Q: The target is a lipoprotein from Pseudomonas, with this sequence: MLKAIGAAWLIATAVAVSGCAGDINKAPVTKQMRVSGDLEDVYYKLTAGAPSDSDCIKWIVRSAIYPKKGEFKIEYGPQSLSGPQIFSSIVGSRNGESVDLTMRDSTWIKNSPYIKAVSNYLESGVCR

The starting minibinder is: NEEEVYRYLKSAKSKEEVKERAREIVKQRGDPRKEERLEELLESFGEEATKERIVIFLNYFIFN

This is the structural model for those sequences.
């Protein structure tokens, strides 16, 4: 029946769109840092506590903190007319009285301005 | 406005033309910090970046 062929084609297209999108969690690690502080304080510093209208915060697409897992995730990218896109991420993991940051970039972007700005902010206090 | 800039960038025939158009727009808007930040952003795109992704990124950058 011809309708079954059409349905199979649509399923393959949908899988290609949803399955081919780069999962930022699988992107290569481009930088790792250790920052002194409690998980929640470091998360706050990188999100709501960051300088407003700066490269450290204006590119945040979404962020979440998981205190029971001892981690947070911040995802960066542009917003577009078709929705936000995620090009970089920072995952923070509790390690005693420090937080280990793992920073990832999509393979098509190098030295992303978000990771660069956040790194400088953490190292020198300048969000650039 | 933002939709007009998007169409202008999208109509470019190459990635390099998109980048040049973005440079001109940012220069016209007159923020020297944004001009410097633009060059850093342009250097961050690798060869795998498509024209369409570059357009989306630069349009957002220009207005934010």
């Amino acid at each position: 029946m011809l309708k079954a062929i059409g349905a199979a084609w649509l399923i393959a297209t949908a899988v290609a769109v949803s399955g081919c999108a780069g999962d930022i969690n699988k992107a290569p690690v481009t930088k790792q840092m250790r920052v002194s502080g409690d998980l929640e304080d470091v998360y706050y510093k990188l999100t709501a506590g960051a300088p407003s209208d700066s490269d450290c915060i204006k590119w945040i697409v979404r962020s979440a903190i998981y205190p029971k897992k001892g981690e947070f995730k911040i995802e960066y990218g542009p917003q577009s007319l078709s929705g936000p896109q995620i090009f970089s991420s920072i995952v923070g993991s509790r390690n005693g009285e420090s937080v280990d940051l793992t920073m990832r970039d999509s393979t098509w972007i190098k030295n992303s301005p978000y990771i660069k700005a956040v790194s400088n902010y953490l190292e020198s206090g300048v969000c650039r | 406005n933002e939709e007009e800039v998007y169409r202008y960038l999208k109509s470019a025939k190459s990635k390099e033309e998109v980048k040049e158009r973005a440079r001109e727009i940012v220069k016209q808007r007159g923020d020297p910090r944004k001009e410097e930040r633009l060059e850093e952003l342009l250097e961050s795109f690798g060869e795998e970046a498509t024209k369409e992704r570059i357009v989306i990124f630069l349009n957002y950058f220009i207005f934010n």

A: All the structures and binding outcomes discussed here come from a prediction model, not from measurement.

Q: The first variant changes binder glutamate 36 to aspartate, leucine 41 to phenylalanine and serine 44 to glutamate in helix 3, and loop glutamate 48 to methionine. The start has no reliable placement on the target, so their contacts are unknown. Would this variant be predicted to bind less well?

A: Yes, less well. Its placement is also uncertain, so no contact explains the drop.

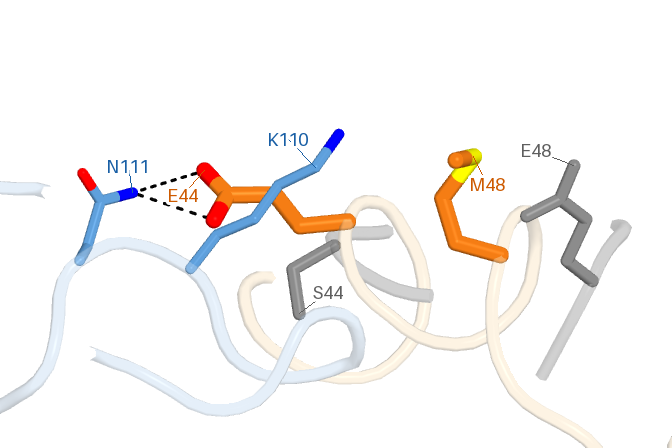
Serine 44 to glutamate and glutamate 48 to methionine near target Lys110 and Asn111, with old side chains gray, new ones orange and target residues blue. Throughout, dashed lines are the polar contacts of just the one model drawn; a bond that most other predictions lack is treated as absent in the text.

Q: Good or bad for predicted binding: arginine 37 to glutamate in helix 3, with arginine 53 to threonine and tyrosine 60 to tryptophan in helix 4?

A: Bad. Again no dependable pose emerges, and the effects cannot be separated.

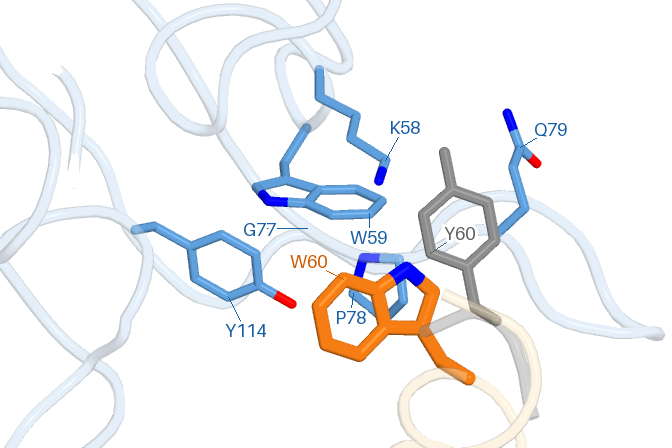
Tyrosine 60 to tryptophan near target Lys58, Trp59, Pro78 and Gln79.

Q: Take tyrosine 6 to phenylalanine in helix 1, glutamate 36 to lysine, and loop phenylalanine 45 to asparagine. Is that a predicted gain, loss or neutral?

A: A loss, with no trustworthy interface to interpret. The start remains the running best.

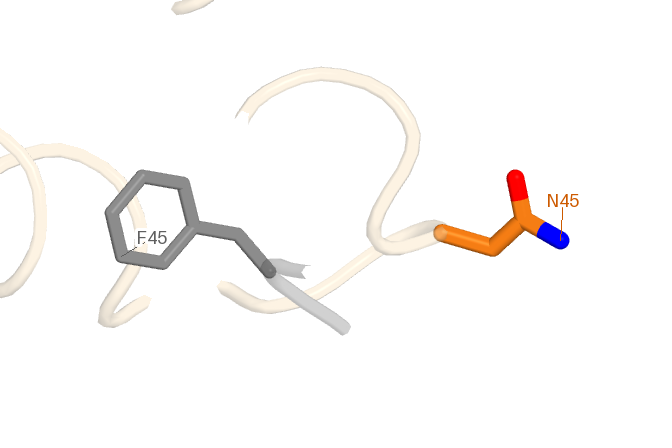
Phenylalanine 45 to asparagine, with no target residue close enough to draw.

Q: If glutamate 48 became aspartate and phenylalanine 57, in helix 4, became leucine, would predicted binding suffer?

A: No, it would improve, and both mutations carry forward. The binder now takes a definite pose. Asp48 hydrogen-bonds to target Thr107 and the backbone of Trp108, while Leu57 lies against target Trp59, Pro78, Phe87 and Trp108. That nonpolar patch plausibly suits leucine, but either mutation could be responsible.

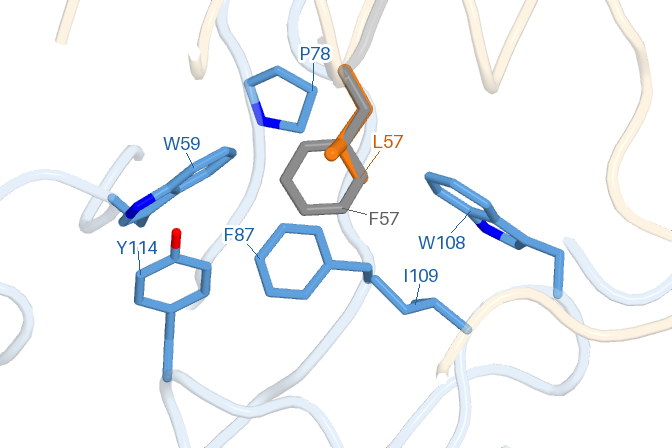
Phenylalanine 57 to leucine among target Trp59, Pro78, Phe87 and Trp108.

Q: Binder Arg37 forms a salt bridge with target Asp55. Binder Tyr60 hydrogen-bonds to the backbone of target Lys58 and rests on Trp59, Pro78 and Gln79. How does predicted affinity respond to arginine 37 to glutamine with tyrosine 60 to valine?

A: It falls sharply, and the pose becomes uncertain. Glutamine has no charge, and valine lacks tyrosine's ring and hydroxyl, so both losses may contribute.

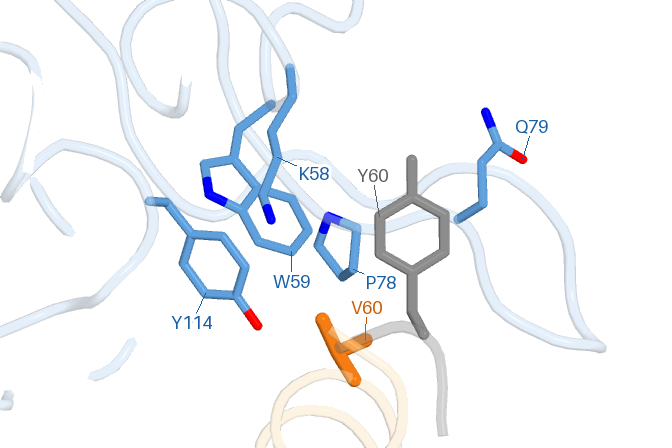
Tyrosine 60 to valine beside target Lys58, Trp59, Pro78 and Gln79.

Q: Would arginine 37 to glycine alone, at that same salt bridge, be predicted to bind less well than the running best?

A: Yes, less well, and without a reliable pose. This isolates Arg37 as important, probably for its pairing with target Asp55, though glycine may also loosen the helix.

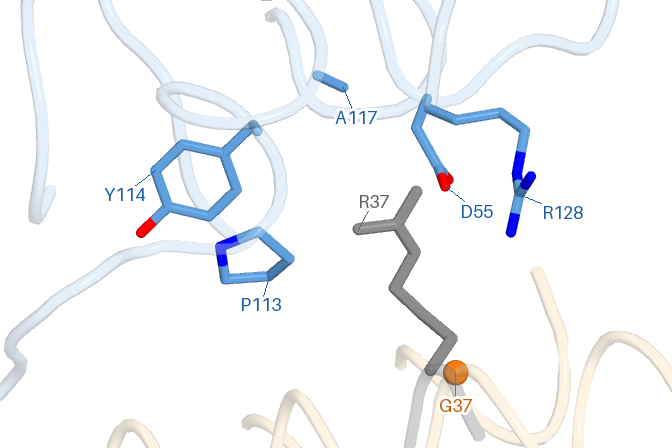
Arginine 37 to glycine near target Asp55, Pro113 and Tyr114.

Q: Binder Ser44 and Gly46 make backbone-to-backbone hydrogen bonds with target Lys110 and Trp108, respectively, and the backbone of binder Asn64 bonds to target Lys58. Good or bad for predicted binding: arginine 37 to histidine, serine 44 to tryptophan, glycine 46 to tryptophan and asparagine 64 to glutamine?

A: Very bad, and the model can no longer place the binder confidently. Bulky rings may crowd the spot where the backbones meet, but losing Arg37 is already costly.

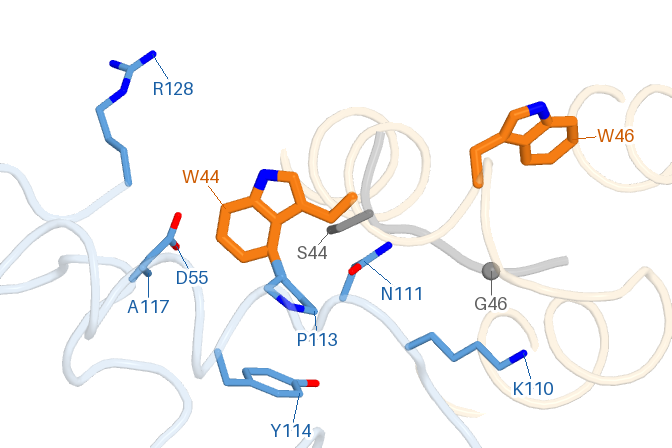
Serine 44 and glycine 46, each to tryptophan, near target Lys110, Asn111 and Pro113.

Q: Binder Leu41 only grazes target Ile109, Pro113 and Tyr114. Is leucine 41 to tyrosine a predicted gain, loss or neutral?

A: A gain, and it joins the running best. Tyr41 presses against target Trp59 and Pro113 and hydrogen-bonds to Trp59, so it probably fills space leucine left open while adding a polar anchor. Binder Glu40 also gains contact with target Pro113 and a salt bridge to Lys116, and binder Tyr6 reaches target Leu81, though binder Phe45 and Leu57 leave target Trp108.

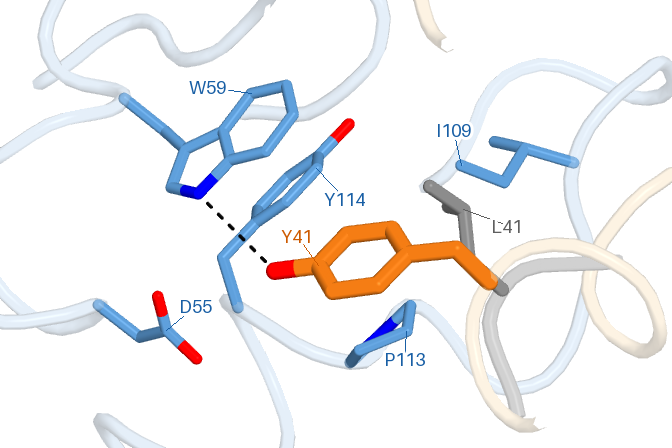
Leucine 41 to tyrosine among target Asp55, Trp59, Pro113 and Tyr114.

Q: Binder Tyr6 and Tyr41 hold those contacts, while Glu43 in helix 3 has no lasting one. With tyrosine 6 to tryptophan, tyrosine 41 to histidine and glutamate 43 to glycine, would predicted binding suffer?

A: Yes, it would. His41 sits against target Trp59, Pro113 and Tyr114 but lacks the hydrogen bond, and Trp6 loses target Leu81. Either could matter, as could glycine's flexibility within a helix.

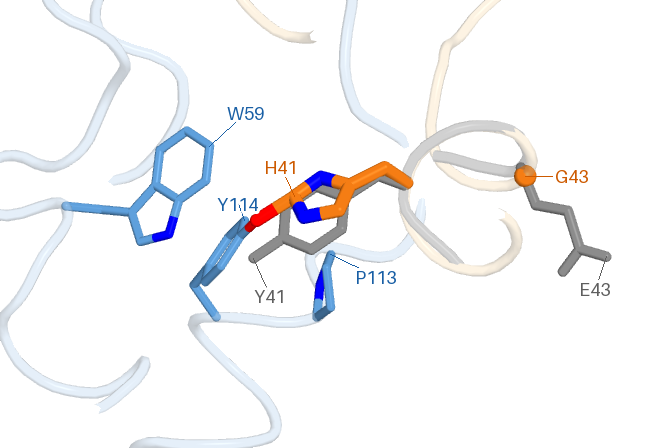
Tyrosine 41 to histidine and glutamate 43 to glycine, with target Trp59, Pro113 and Tyr114.

Q: Binder Ala12, in a loop, makes no steady target contact, and Leu57 touches target Trp59 and Phe87. What happens to predicted affinity with alanine 12 to glycine and leucine 57 to phenylalanine?

A: It falls. Phe57 keeps those partners and adds target Trp108, while the salt bridge from binder Glu40 to target Lys116 disappears, along with some packing elsewhere. Those shifts may contribute, but neither mutation can be singled out.

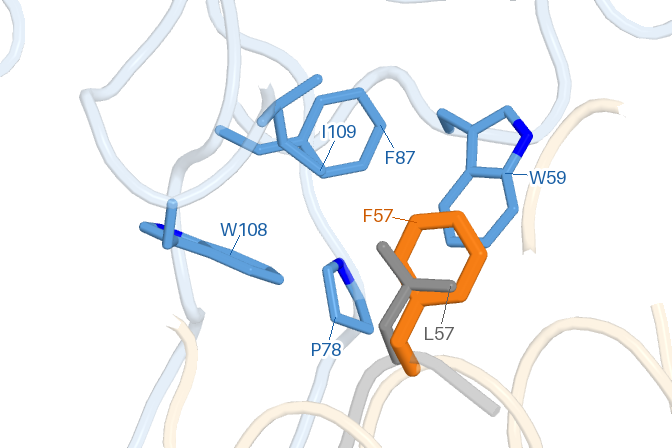
Leucine 57 to phenylalanine beside target Trp59, Phe87 and Trp108.

Q: Binder Ala22, in helix 2, has no regular contact with the target. Would alanine 22 to glycine be predicted to bind less well?

A: Yes, far less well, with no dependable pose. The contacts do not explain this.

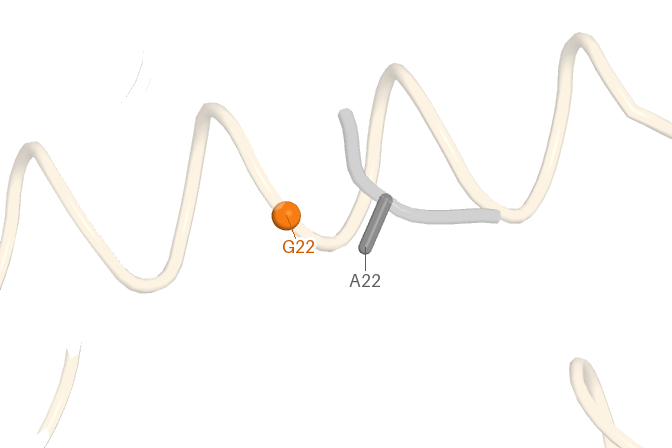
Alanine 22 to glycine, with no target residue close enough to draw.

Q: Binder Glu40 lies against target Pro113 and pairs with Lys116. Good or bad for predicted binding: glutamate 40 to arginine?

A: Very bad, and the placement turns unreliable. Reversing the charge likely swaps attraction to target Lys116 for repulsion.

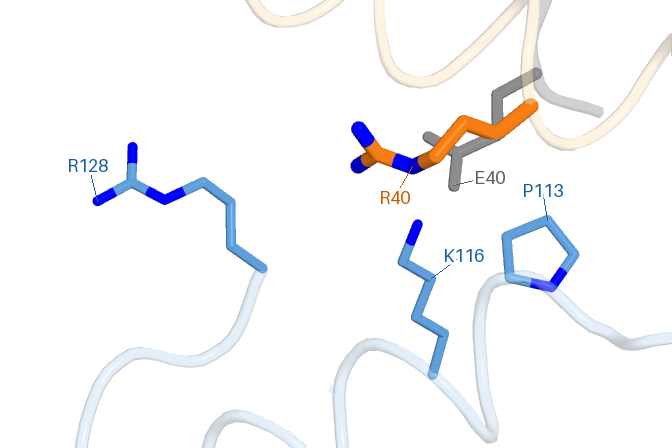
Glutamate 40 to arginine near target Pro113, Lys116 and Arg128.

Q: Next come glutamate 3 to leucine in helix 1, alanine 22 to glycine, aspartate 48 to serine and leucine 57 to phenylalanine. Binder Glu3 and Ala22 lack steady contacts, Asp48 touches target Thr107 and Trp108, hydrogen-bonding to Thr107, and Leu57 meets target Trp59 and Phe87. Predicted gain, loss or neutral?

A: A large gain, and all four carry forward. Leu3 and Gly22 stay clear of the target, Ser48 only brushes it, and Phe57 keeps leucine's partners. Binder Phe45 now packs against target Phe87 and Ile109, and binder Lys34 no longer sits near the like charge of target Lys58. Both shifts may help, but no single mutation earns the credit. Gly22 and Phe57 each appeared in a losing variant, so their effects seem to depend on context.

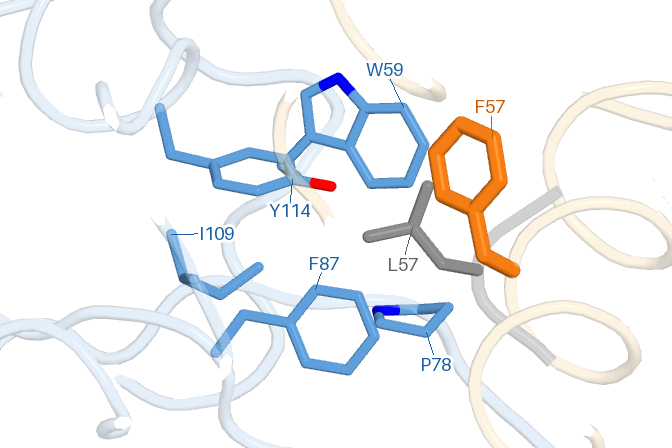
Leucine 57 to phenylalanine among target Trp59, Pro78, Phe87 and Ile109.

Q: Binder Glu36 now pairs with target Arg128, Glu40 still meets target Pro113 and Lys116, and Ser48 skims target Thr107 and Trp108. With glutamate 36 to tyrosine, glutamate 40 to glycine and serine 48 to glutamate, would predicted binding suffer?

A: Yes, it would. Glu48 hydrogen-bonds to target Thr107 and packs against Trp108, but Tyr36 has no steady partner and Gly40 hardly reaches target Pro113. The lost salt bridges probably outweigh the new contacts.

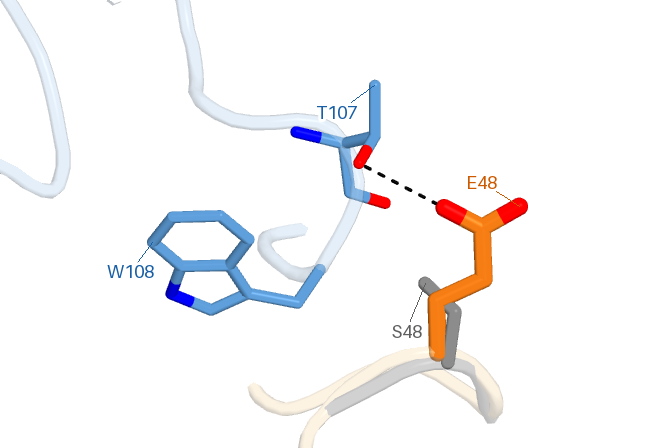
Serine 48 to glutamate beside target Thr107 and Trp108.

Q: Binder Ala49, in a loop, rests on target Trp108, and Glu40 has the same partners. How does predicted affinity change with glutamate 40 to lysine and alanine 49 to glycine?

A: It falls. Lys40 stays on target Pro113 but pairs with Asp55 instead of Lys116, and Gly49 scarcely touches target Trp108. Binder Glu36 also loses its salt bridge. This fits a preference for an acid at position 40, though the missing methyl at 49 may matter too.

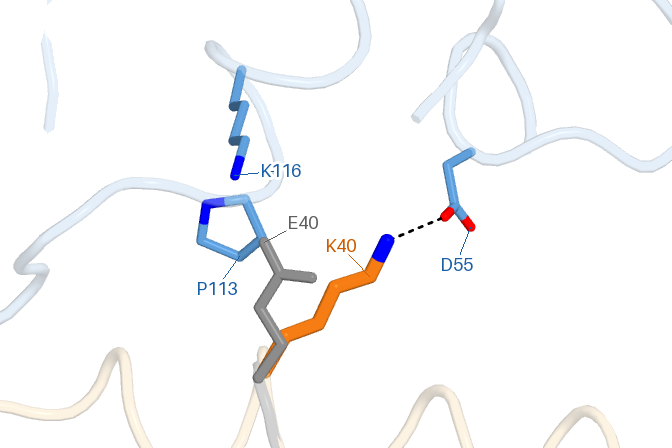
Glutamate 40 to lysine near target Asp55, Pro113 and Lys116.

Q: Binder Ala12 still lacks a steady contact, Glu43 grazes target Lys110, and Arg53 lies against target Trp108. Would alanine 12 to glycine, glutamate 43 to leucine and arginine 53 to histidine together be predicted to bind less well?

A: No, they would bind better, and all three are kept. His53 stays on target Trp108, while Gly12 and Leu43 have no lasting partners. A compact ring may suit the tryptophan and leucine may steady helix 3, but the contacts show no clear cause.

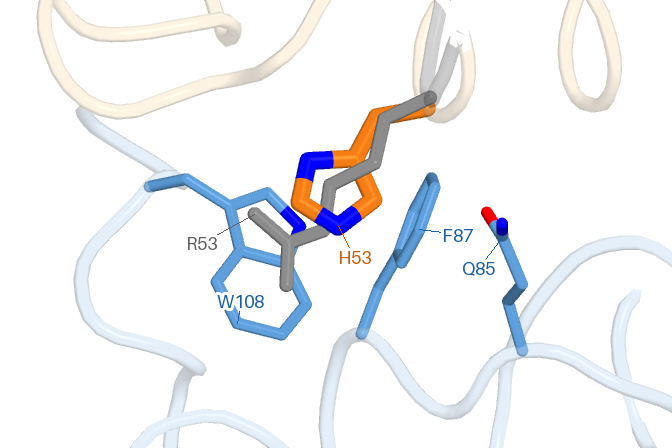
Arginine 53 to histidine near target Gln85, Phe87 and Trp108.

Q: Binder Tyr41 now hydrogen-bonds to target Asp55 and Trp59, His53 touches target Trp108, and Tyr60 bonds to the backbone of target Lys58. Good or bad for predicted binding: tyrosine 41 to arginine, histidine 53 to lysine and tyrosine 60 to histidine?

A: Very bad, despite new contacts. Arg41 forms a salt bridge with target Asp55, and Lys53 hydrogen-bonds to target Gln85. However, Arg41 loses the bond to target Trp59 and the packing on Tyr114, and His60 keeps its packing without the backbone bond. The tyrosines' combination of ring and hydroxyl is probably hard to replace.

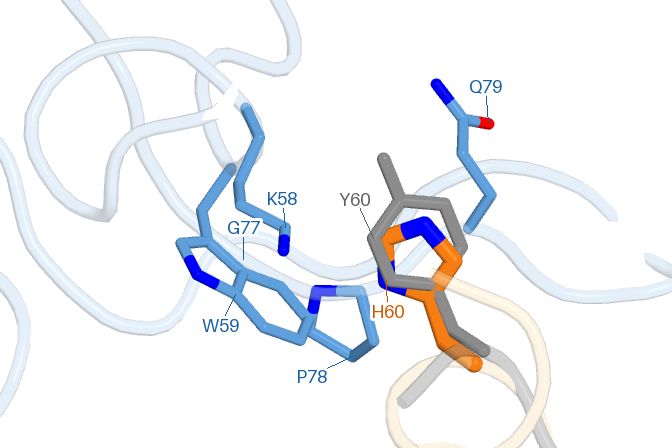
Tyrosine 60 to histidine beside target Lys58, Trp59, Pro78 and Gln79.

Q: In helix 4, binder Glu52 brushes target Gln85, His53 meets target Trp108, Phe57 meets target Trp59 and Phe87, and Phe61 also lies on Trp59. Is glutamate 52 to histidine, histidine 53 to leucine, phenylalanine 57 to leucine and phenylalanine 61 to arginine a predicted gain, loss or neutral?

A: A large loss, with no reliable pose. Leu57 worked in earlier designs, so a charged Arg61 beside target Trp59 is a plausible suspect, though it is not isolated.

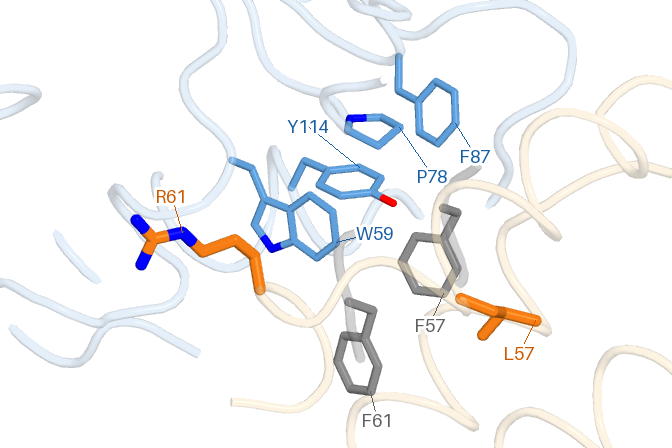
Phenylalanine 57 to leucine and phenylalanine 61 to arginine near target Trp59, Pro78 and Phe87.

Q: Which design is best overall?

A: The variant that introduced Gly12, Leu43 and His53, which has a confidently modelled interface and is predicted to bind far better than the start: NELEVYRYLKSGKSKEEVKERGREIVKQRGDPRKEERLEEYLLSFGESATKEHIVIFLNYFIFN

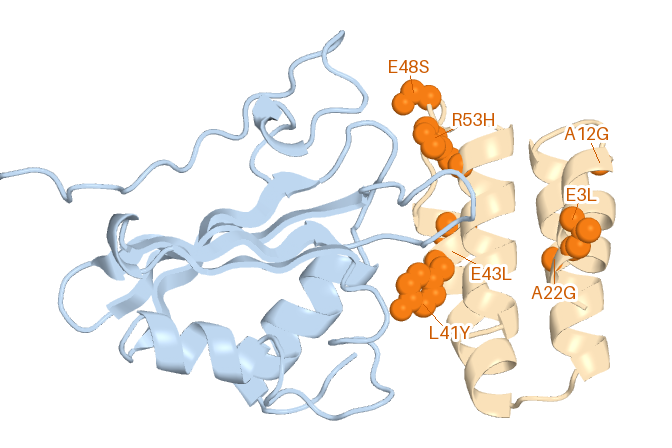
The final complex, with the target pale blue, the binder pale orange and side chains that differ from the start as orange spheres.

Q: What does this target want from a binder?

A: The predictions favor aromatic side chains around target Trp59: binder Tyr41, Phe57, Tyr60 and Phe61, although leucine serves at 57 in some backgrounds. The tyrosines also supply hydrogen bonds, Tyr41 to target Asp55 and Trp59, and Tyr60 to the backbone of target Lys58. Binder Phe45 covers target Phe87 and Ile109, Ile56 meets target Pro78, Ser80 and Gln85, and Ala49 and His53 rest on target Trp108.

They also favor matched charges on helix 3, with arginine at 37 for target Asp55 and glutamate at 40 for target Lys116. Small residues at 44 and 46 probably let the binder's backbone pair with target Lys110 and Trp108.

The predictions argue against removing Arg37 or putting a positive charge at 40. Less certainly, since these mutations came in groups, they disfavor bulk at 44 and 46 and replacing Tyr41, Tyr60 or Phe61. Glycine at 22 calls for care, as it is costly alone yet present in the best design.